A nanobody against a helix and strand of a Rhodococcus VOC family protein

How do you grip a surface where oily side chains and acids sit next to each other? Nonpolar groups favor burial, while a carboxylate is costly to take out of water unless it finds a partner. That is the problem posed by our site, a helix, loop and strand on a VOC family protein from Rhodococcus.

Here is the target: MKPSRVNAVVAVVDVDVDVAWYTTFFGRPADRHLPDLAEWRITGDVALQLVLDPYGAGSSMVALEVDGMVGVLADLEHHDIIPETIIDGTATITDPAGNRVRITALNP

And here is the starting nanobody: QVQLQESGGGLVQAGGSLRLSCKASGIISGSFVMTWYRQAPGKERELVALIFRNGSILTVDSVKGRFTISRDNVQNTVYLEMNNLKPEDTAVYYCNAYERGTDEDYWGQGTQVTVSS

Backbone model:
């Protein structure tokens, strides 16, 4: 088993609703936007995908490592996205479908 | 250019209280996210609390309910009120000012807080 790429799959109830939210969250439009799927490419080998899956919605969790935590939090707050918690250096945010997005500072 | 100066650190017994101050040389109200960090010996610098431009605050779980960040826009000063101090709170505390529009940030020199058991 040697996959060439991996995707973080986030289950949602309404792709268009979550696309709007993640467009604000990432600060850019999706790289792909289909009726049942949307995608932001993070690296050449890694993407985040929204997938229409009403049964799985709200149970997904994605962890993102970012550079400059205060800057990221400031940008999110500017767009009315506020973390629910910050525990052990990890900020947790809930998307419109109830999925959790965890943000941790990349401190080399 | 913004210069920050922390003060109010010192030695305190466990269960005690301190109030840290961060005085800014420039106007910081409405333009900056103000943050307190701390760095314990042998550990990485960690976020403690922040206050956004609009006055909203976030406080990390380990100090929630014990530490309170606030800002006085008239005095151009940010405070960290620390109550029920524990030996684990021993660290150098740093003030940071971040300006979202320019992505510039400014650091103070730090103030030592030592909590004895």
């Amino acid at each position: 088993m040697k996959p060439s790429r991996v995707n973080a799959v986030v289950a949602v109830v309404d792709v268009d609703v979550d696309v709007a939210w993640y467009t604000t969250f990432f600060g850019r439009p999706a790289d792909r936007h289909l009726p049942d799927l949307a995608e932001w490419r993070i690296t050449g080998d890694v993407a985040l995908q929204l997938v229409l899956d009403p049964y799985g919605a709200g149970s997904s969790m994605v962890a993102l490592e970012v550079d400059g935590m205060v800057g990221v939090l400031a940008d999110l707050e500017h767009h009315d996205i506020i973390p629910e918690t910050i525990i052990d250096g990890t900020a947790t945010i809930t998307d419109p479908a109830g999925n959790r997005v965890r943000i941790t500072a990349l401190n080399p | 250019q913004v210069q920050l100066q922390e003060s109010g650190g010192g030695l305190v017994q466990a269960g005690g209280s301190l109030r840290l101050s961060c005085k800014a040389s420039g106007i910081i109200s409405g333009s900056f996210v103000m943050t307190w960090y701390r760095q314990a010996p042998g550990k990485e610098r960690e976020l403690v609390a922040l206050i956004f431009r609009n006055g909203s605050i976030l406080t990390v779980d380990s100090v929630k309910g014990r530490f309170t960040i606030s800002r006085d826009n008239v005095q151009n000063t940010v405070y960290l009120e620390m109550n029920n101090l524990k030996p684990e709170d021993t660290a150098v505390y740093y003030c940071n000012a971040y300006e979202r529009g320019t992505d510039e940030d400014y650091w103070g020199q730090g103030t030592q807080v030592t909590v004895s058991s």

Residues are numbered sequentially along each chain, without an antibody numbering scheme. Every structure is computed, and every effect comes from comparing modelled interfaces rather than from measurement.

On the target, the helix presents Val70, Gly71, Leu73 and Ala74 beside Asp75, Glu77 and His78. A loop bearing Asp80, Ile82 and Pro83 leads into a strand running from Glu84 to Ile87. The nanobody meets the helix mostly with its CDR loops, and the strand with CDR2 and framework, including a backbone hydrogen bond from its Asp61 to target Ile86. All swaps are in the nanobody, and each variant is compared with the reference, the best design so far.

We begin with p.Leu58Met in CDR2, where the leucine rests against target Pro83 and Ile86. The swap is predicted to diminish binding sharply. No reliable complex emerges, so there are no new contacts to inspect. Methionine is also nonpolar, which suggests that the shape of leucine matters here.

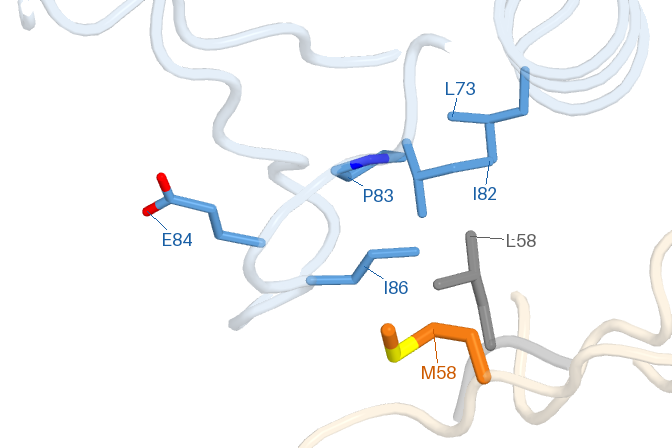
The p.Leu58Met variant is overlaid on the reference pose near target Pro83 and Ile86, with the old side chain gray, the new one orange and target residues blue. Throughout, dashed lines are the polar contacts of just the one model drawn; the text follows the consensus of the predictions, so the two can differ.

Now take p.Phe52Asn, also in CDR2, whose ring lies against Leu73 and Glu77 of the target helix. This is predicted to be strongly deleterious, and the model cannot settle on a docking. A small polar amide is probably poor cover for Leu73.

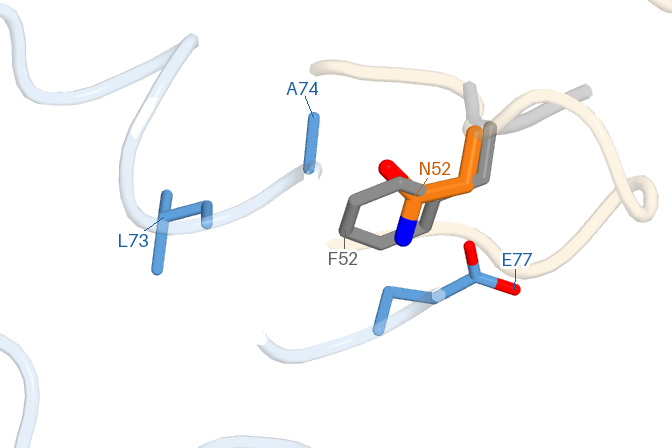
Overlaid on the reference pose, p.Phe52Asn appears with target Leu73, Ala74 and Glu77.

The next variant pairs p.Leu58Ile with p.Arg100Lys. Leu58 touches target Pro83 and Ile86, while Arg100 in CDR3 lies along target Ala74 and His78 and forms a salt bridge with Asp75. Predicted binding falls steeply, with no trustworthy pose. Isoleucine moves a branch and lysine gives up the flat guanidinium group, but we cannot say which matters.

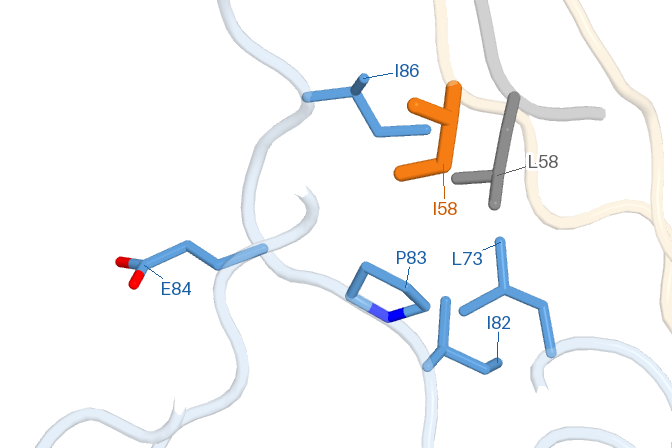
Here p.Leu58Ile is drawn among target Leu73, Ile82, Pro83 and Ile86.

With p.Phe52Leu, an aliphatic side chain replaces the ring that touches target Leu73 and Glu77. The change is predicted to diminish binding greatly, and the placement becomes uncertain. Being nonpolar is apparently not enough at this position.

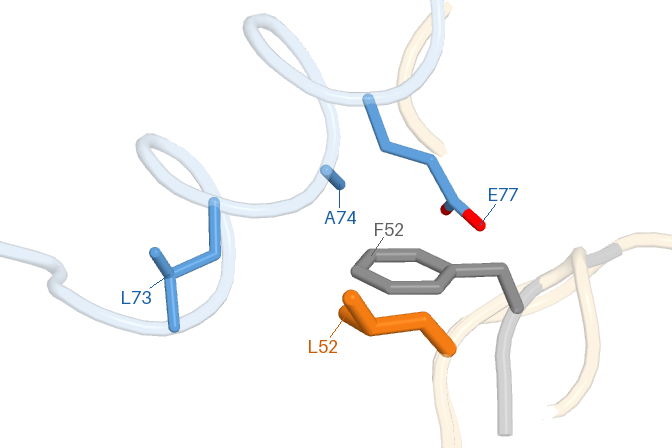
Target Leu73, Ala74 and Glu77 are shown with p.Phe52Leu.

Nearby in CDR2, p.Leu50Trp enlarges a residue that only grazes target Leu73. It is predicted to be highly deleterious and yields no dependable complex. There may simply be no room for an indole among the neighboring side chains.

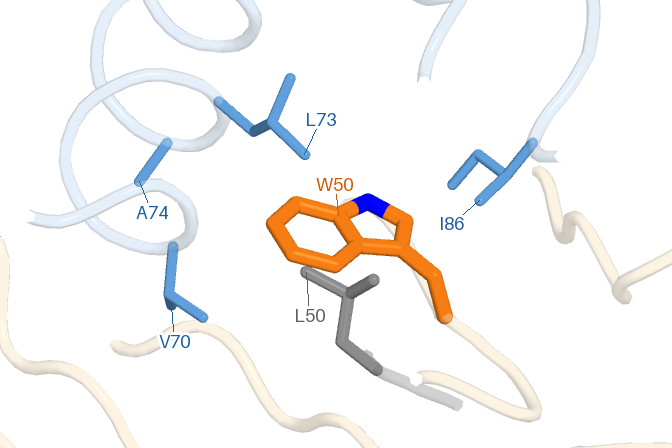
This view places p.Leu50Trp beside target Val70, Leu73, Ala74 and Ile86.

In CDR3, p.Tyr98Asn replaces a ring that covers target Val70, Gly71 and Ala74. The prediction is a large drop in binding, without a well-defined pose. Glycine and alanine leave a low, flat stretch of helix, which a broad ring can plausibly cover far better than a short amide.

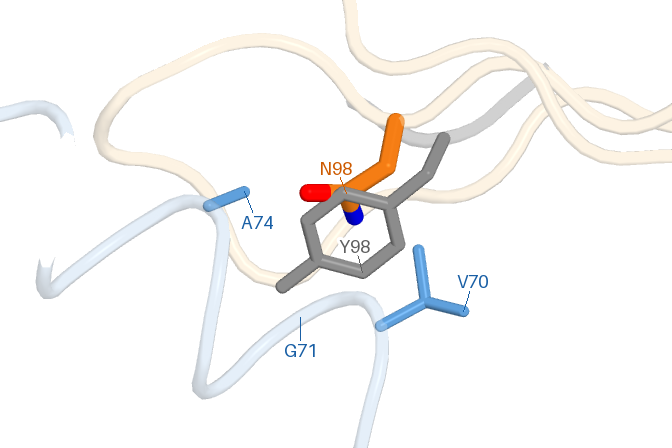
The swap p.Tyr98Asn is shown with target Val70, Gly71 and Ala74.

What about p.Phe52Lys, which puts a positive charge in place of the ring on target Leu73 and Glu77? Binding is predicted to diminish severely, and no convincing arrangement is found. Whatever attraction lysine offers Glu77, it seems not to replace the ring's packing.

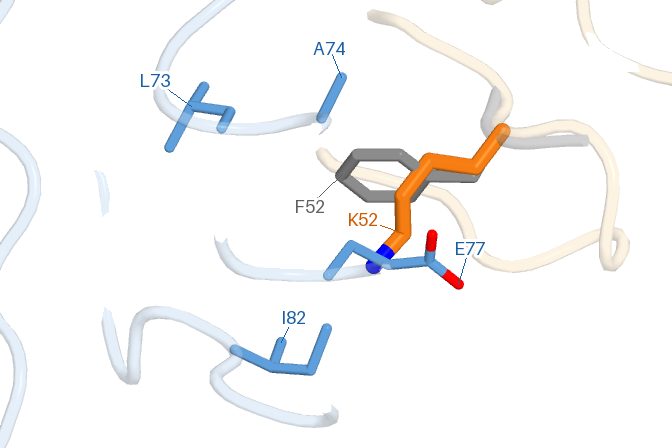
On the reference pose, p.Phe52Lys is drawn with target Leu73, Ala74, Glu77 and Ile82.

We then combine p.Phe52Tyr and p.Tyr98Arg, changing the ring on target Leu73 and Glu77 and the ring on Val70, Gly71 and Ala74. Together they are predicted to be very deleterious, leaving the docking unresolved. Arginine may be ill suited to that nonpolar patch, so we cannot judge the added hydroxyl at position 52 separately.

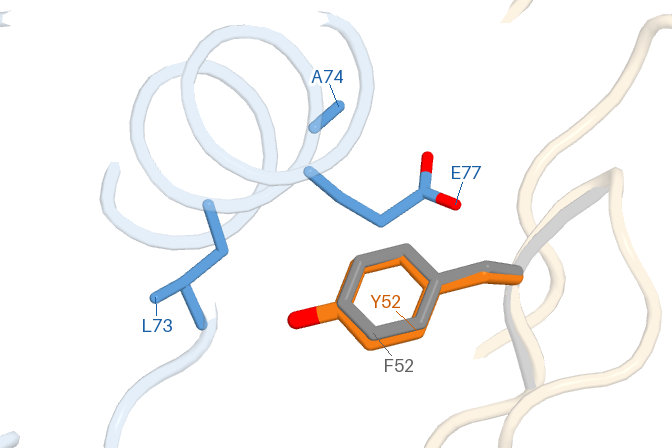
The p.Phe52Tyr swap is laid onto the reference pose by target Leu73, Ala74 and Glu77.

Another pair is p.Val33Pro with p.Tyr98Met. Val33 in CDR1 touches target Val70, as does Tyr98, which also spans Gly71 and Ala74. Predicted binding is much diminished, and the model offers no firm pose. Proline could distort the backbone, or methionine could cover the helix poorly; the pair does not distinguish these.

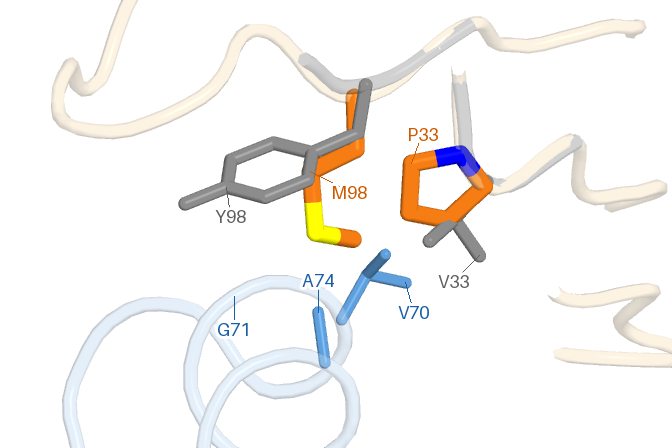
Both p.Val33Pro and p.Tyr98Met are overlaid on the reference pose near target Val70, Gly71 and Ala74.

Consider p.Phe52Asp with p.Arg100Met. The phenylalanine contacts target Leu73 and Glu77, and the arginine contacts Ala74, Asp75 and His78. This variant is predicted to be strongly deleterious and has no credible docking. One swap puts an acid near Glu77 and the other removes the partner of Asp75, so either could contribute.

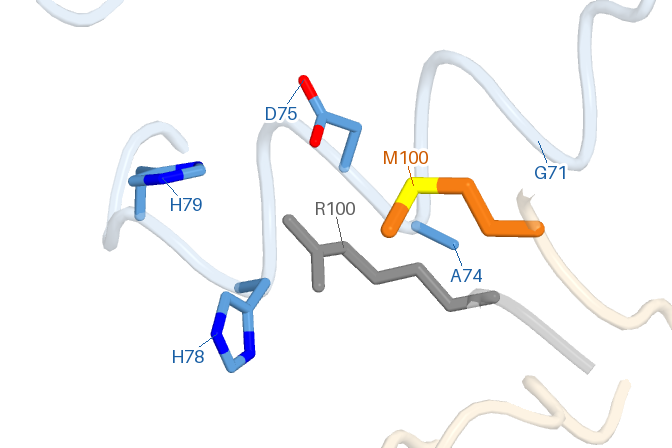
The p.Arg100Met swap appears with target Ala74, Asp75 and His78.

On its own, p.Tyr98Glu exchanges the ring over target Val70, Gly71 and Ala74 for a carboxylate. It is predicted to diminish binding heavily, with no reliable placement. As with asparagine, the flat cover is gone, and this patch offers little to compensate a buried charge.

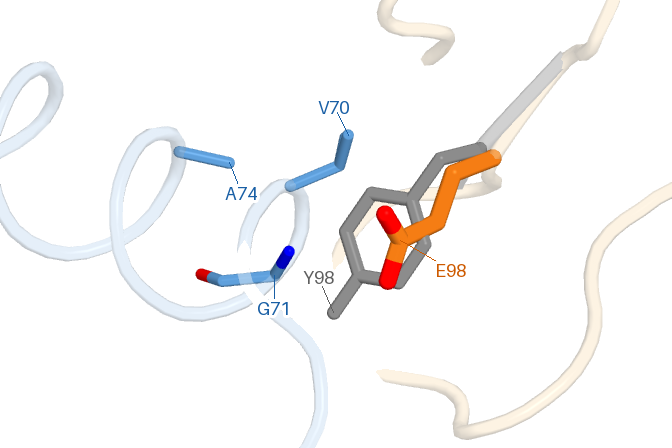
Laid onto the reference pose, p.Tyr98Glu is seen with target Val70, Gly71 and Ala74.

Next, p.Val33Phe and p.Phe52Asn add a ring at the contact with target Val70 and remove the one on Leu73 and Glu77. A large loss of binding is predicted, and the complex is again ill defined. The asparagine swap does this by itself, so we learn only that Phe33 does not rescue it.

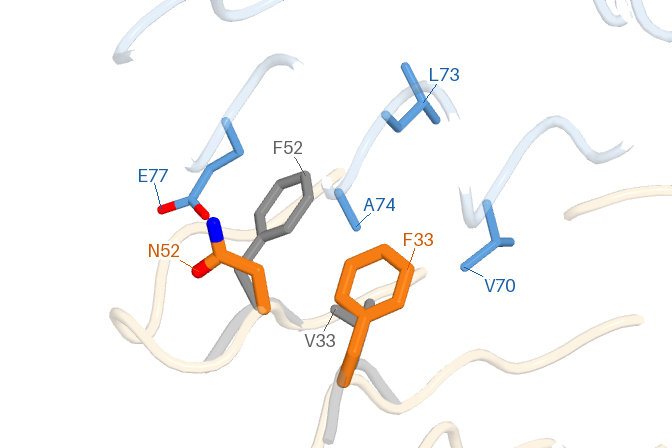
The overlay on the reference pose shows p.Val33Phe and p.Phe52Asn with target Val70, Leu73, Ala74 and Glu77.

With p.Leu50Ile, we rearrange the side chain that brushes target Leu73. This is predicted to boost binding, and the variant becomes the reference. Ile50 still makes only glancing contact, and the gains lie elsewhere: nanobody Leu47 meets target Ile86, Leu58 meets Thr85, and Thr59 forms a backbone hydrogen bond with Thr85. Perhaps isoleucine, without tryptophan's bulk, helps the nanobody settle against the strand, though its own contacts do not explain the gain.

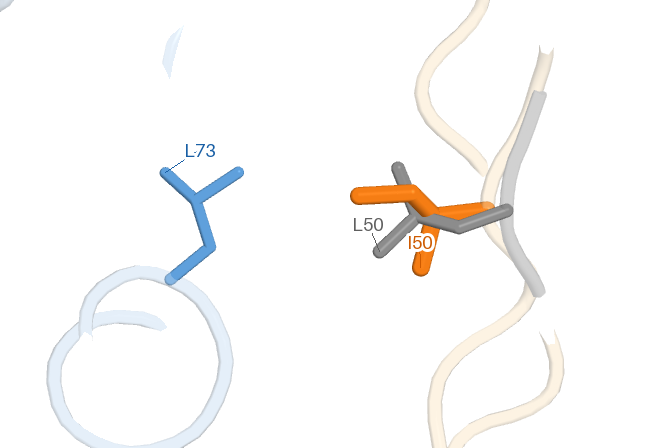
The swap p.Leu50Ile is shown beside target Leu73.

On this background, p.Phe52Val replaces a ring that now touches target Ala74 as well as Leu73 and Glu77. It is predicted to be severely deleterious, and no pose can be trusted. Valine is probably too short to span these residues.

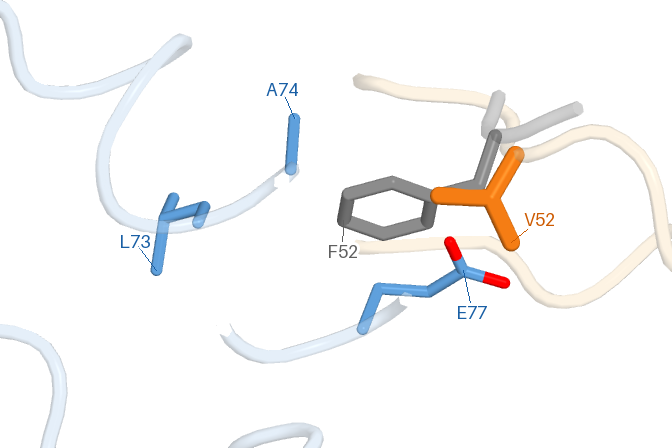
Target Leu73, Ala74 and Glu77 accompany p.Phe52Val in this view.

Further along CDR2, p.Asn54Arg changes a residue that hydrogen bonds to target Glu77. The swap is predicted to be beneficial, and we carry it forward in a new reference. Arg54 forms salt bridges with target Glu77 and Asp80, hydrogen bonds to the backbone of Glu77 and His78, and leans on His78. Nanobody Ser56 also gains a hydrogen bond to Glu77. A long cation likely suits this spot because it can reach both the acids and the carbonyls at the end of the helix.

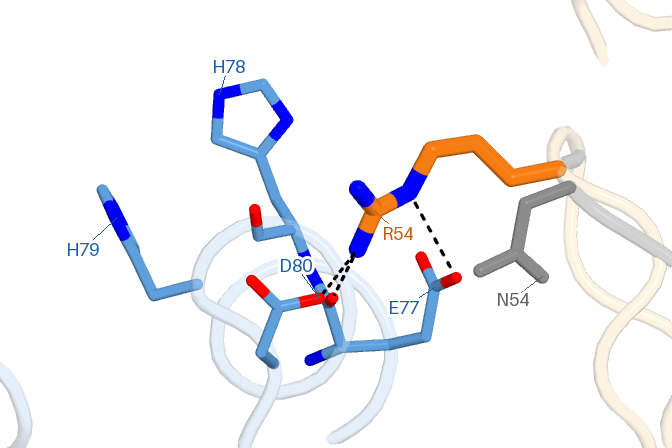
Here p.Asn54Arg is drawn with target Glu77, His78 and Asp80.

Now we pair p.Ser56Arg, at that hydrogen bond to target Glu77, with p.Asp105Glu, at a CDR3 position with no persistent target contact. The pair is predicted to boost binding, and both swaps enter the reference. Arg56 packs against target Glu77 and Ile82 and makes salt bridges with Glu77 and Asp80, while Glu105 has no steady partner. Nanobody Thr35 and Tyr37 regain contacts with Val70 seen in the starting design, and Asp61 adds a hydrogen bond to the Ile86 backbone, though Arg54 loses its bond to the His78 backbone. The new arginine is the likelier contributor, but neither swap is tested alone.

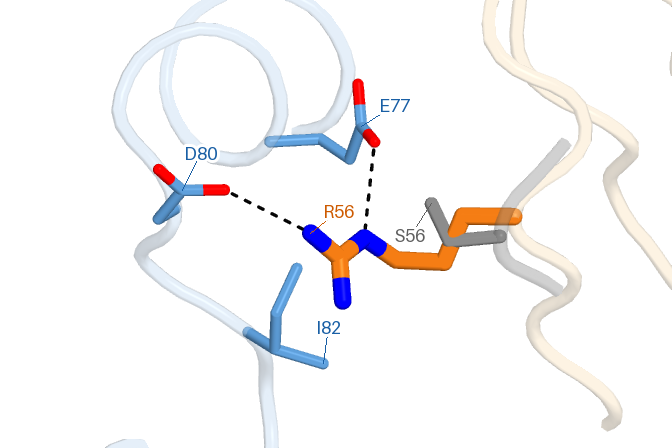
The p.Ser56Arg swap appears among target Glu77, Asp80 and Ile82.

In CDR1, p.Ile28Thr and p.Ser31Asp alter two residues with no lasting contact with the target. They are predicted to be roughly neutral, so the reference stays. Neither new residue engages the target steadily, which probably explains the indifference. Elsewhere, nanobody Leu47 picks up target Ile86 and Thr35 lets go of Val70.

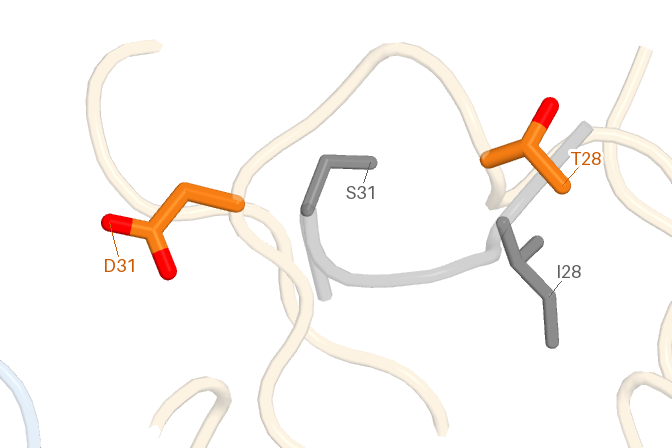
The swaps p.Ile28Thr and p.Ser31Asp are shown with no target residue near enough to draw.

We revisit p.Phe52Leu, now with arginines nearby and the ring lying on target Leu73, Ala74 and Glu77. It is predicted to diminish binding greatly and is not kept. This time there is a pose to read: Leu52 touches only Glu77. Nanobody Val33 gains target Ala74, and Arg53 and Arg54 gain backbone hydrogen bonds with Glu77. But Tyr37 leaves Val70, Arg54 loses its salt bridge to Glu77, and Arg56 no longer packs against that residue. The ring thus seems both to cover the helix and to position its neighbors.

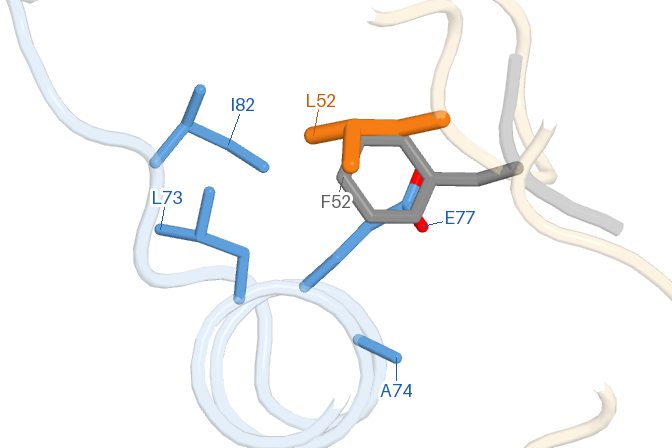
This close-up shows p.Phe52Leu with target Leu73, Ala74, Glu77 and Ile82.

The best design overall carries p.Leu50Ile, p.Asn54Arg, p.Ser56Arg and p.Asp105Glu. It is predicted to bind far better than the start, with a confidently modelled interface that also places framework Glu44 against target Pro108.

Its sequence is: QVQLQESGGGLVQAGGSLRLSCKASGIISGSFVMTWYRQAPGKERELVAIIFRRGRILTVDSVKGRFTISRDNVQNTVYLEMNNLKPEDTAVYYCNAYERGTDEEYWGQGTQVTVSS

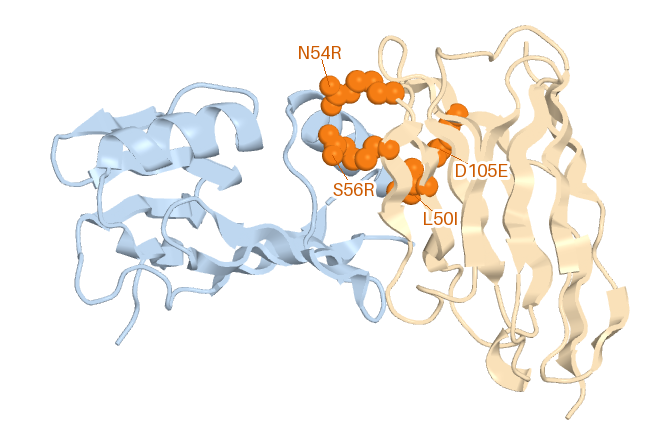
The whole final complex has the target in pale blue, the nanobody in pale orange and the side chains that differ from the start as orange spheres.

So what does this target want? The predictions favor aromatic cover for the helix, with nanobody Phe52 over target Leu73, Ala74 and Glu77, and Tyr98 over Val70, Gly71 and Ala74. They favor arginines at the acidic end of the helix, where positions 54 and 56 reach Glu77 and Asp80, although the evidence is cleaner for 54. Arg100 pairs with target Asp75 and looks worth keeping, but is only ever changed alongside another residue. Toward the strand, they favor leucine at 58 against target Pro83 and Ile86, and isoleucine at 50, with the untested Val60 and Asp61 also holding Ile86.

The predictions argue against tryptophan at 50, methionine at 58, aliphatic, amide or lysine side chains at 52, and a small amide or an acid at 98. In these models, the better binder keeps its rings on the nonpolar face of the helix and puts its positive charges at the rim.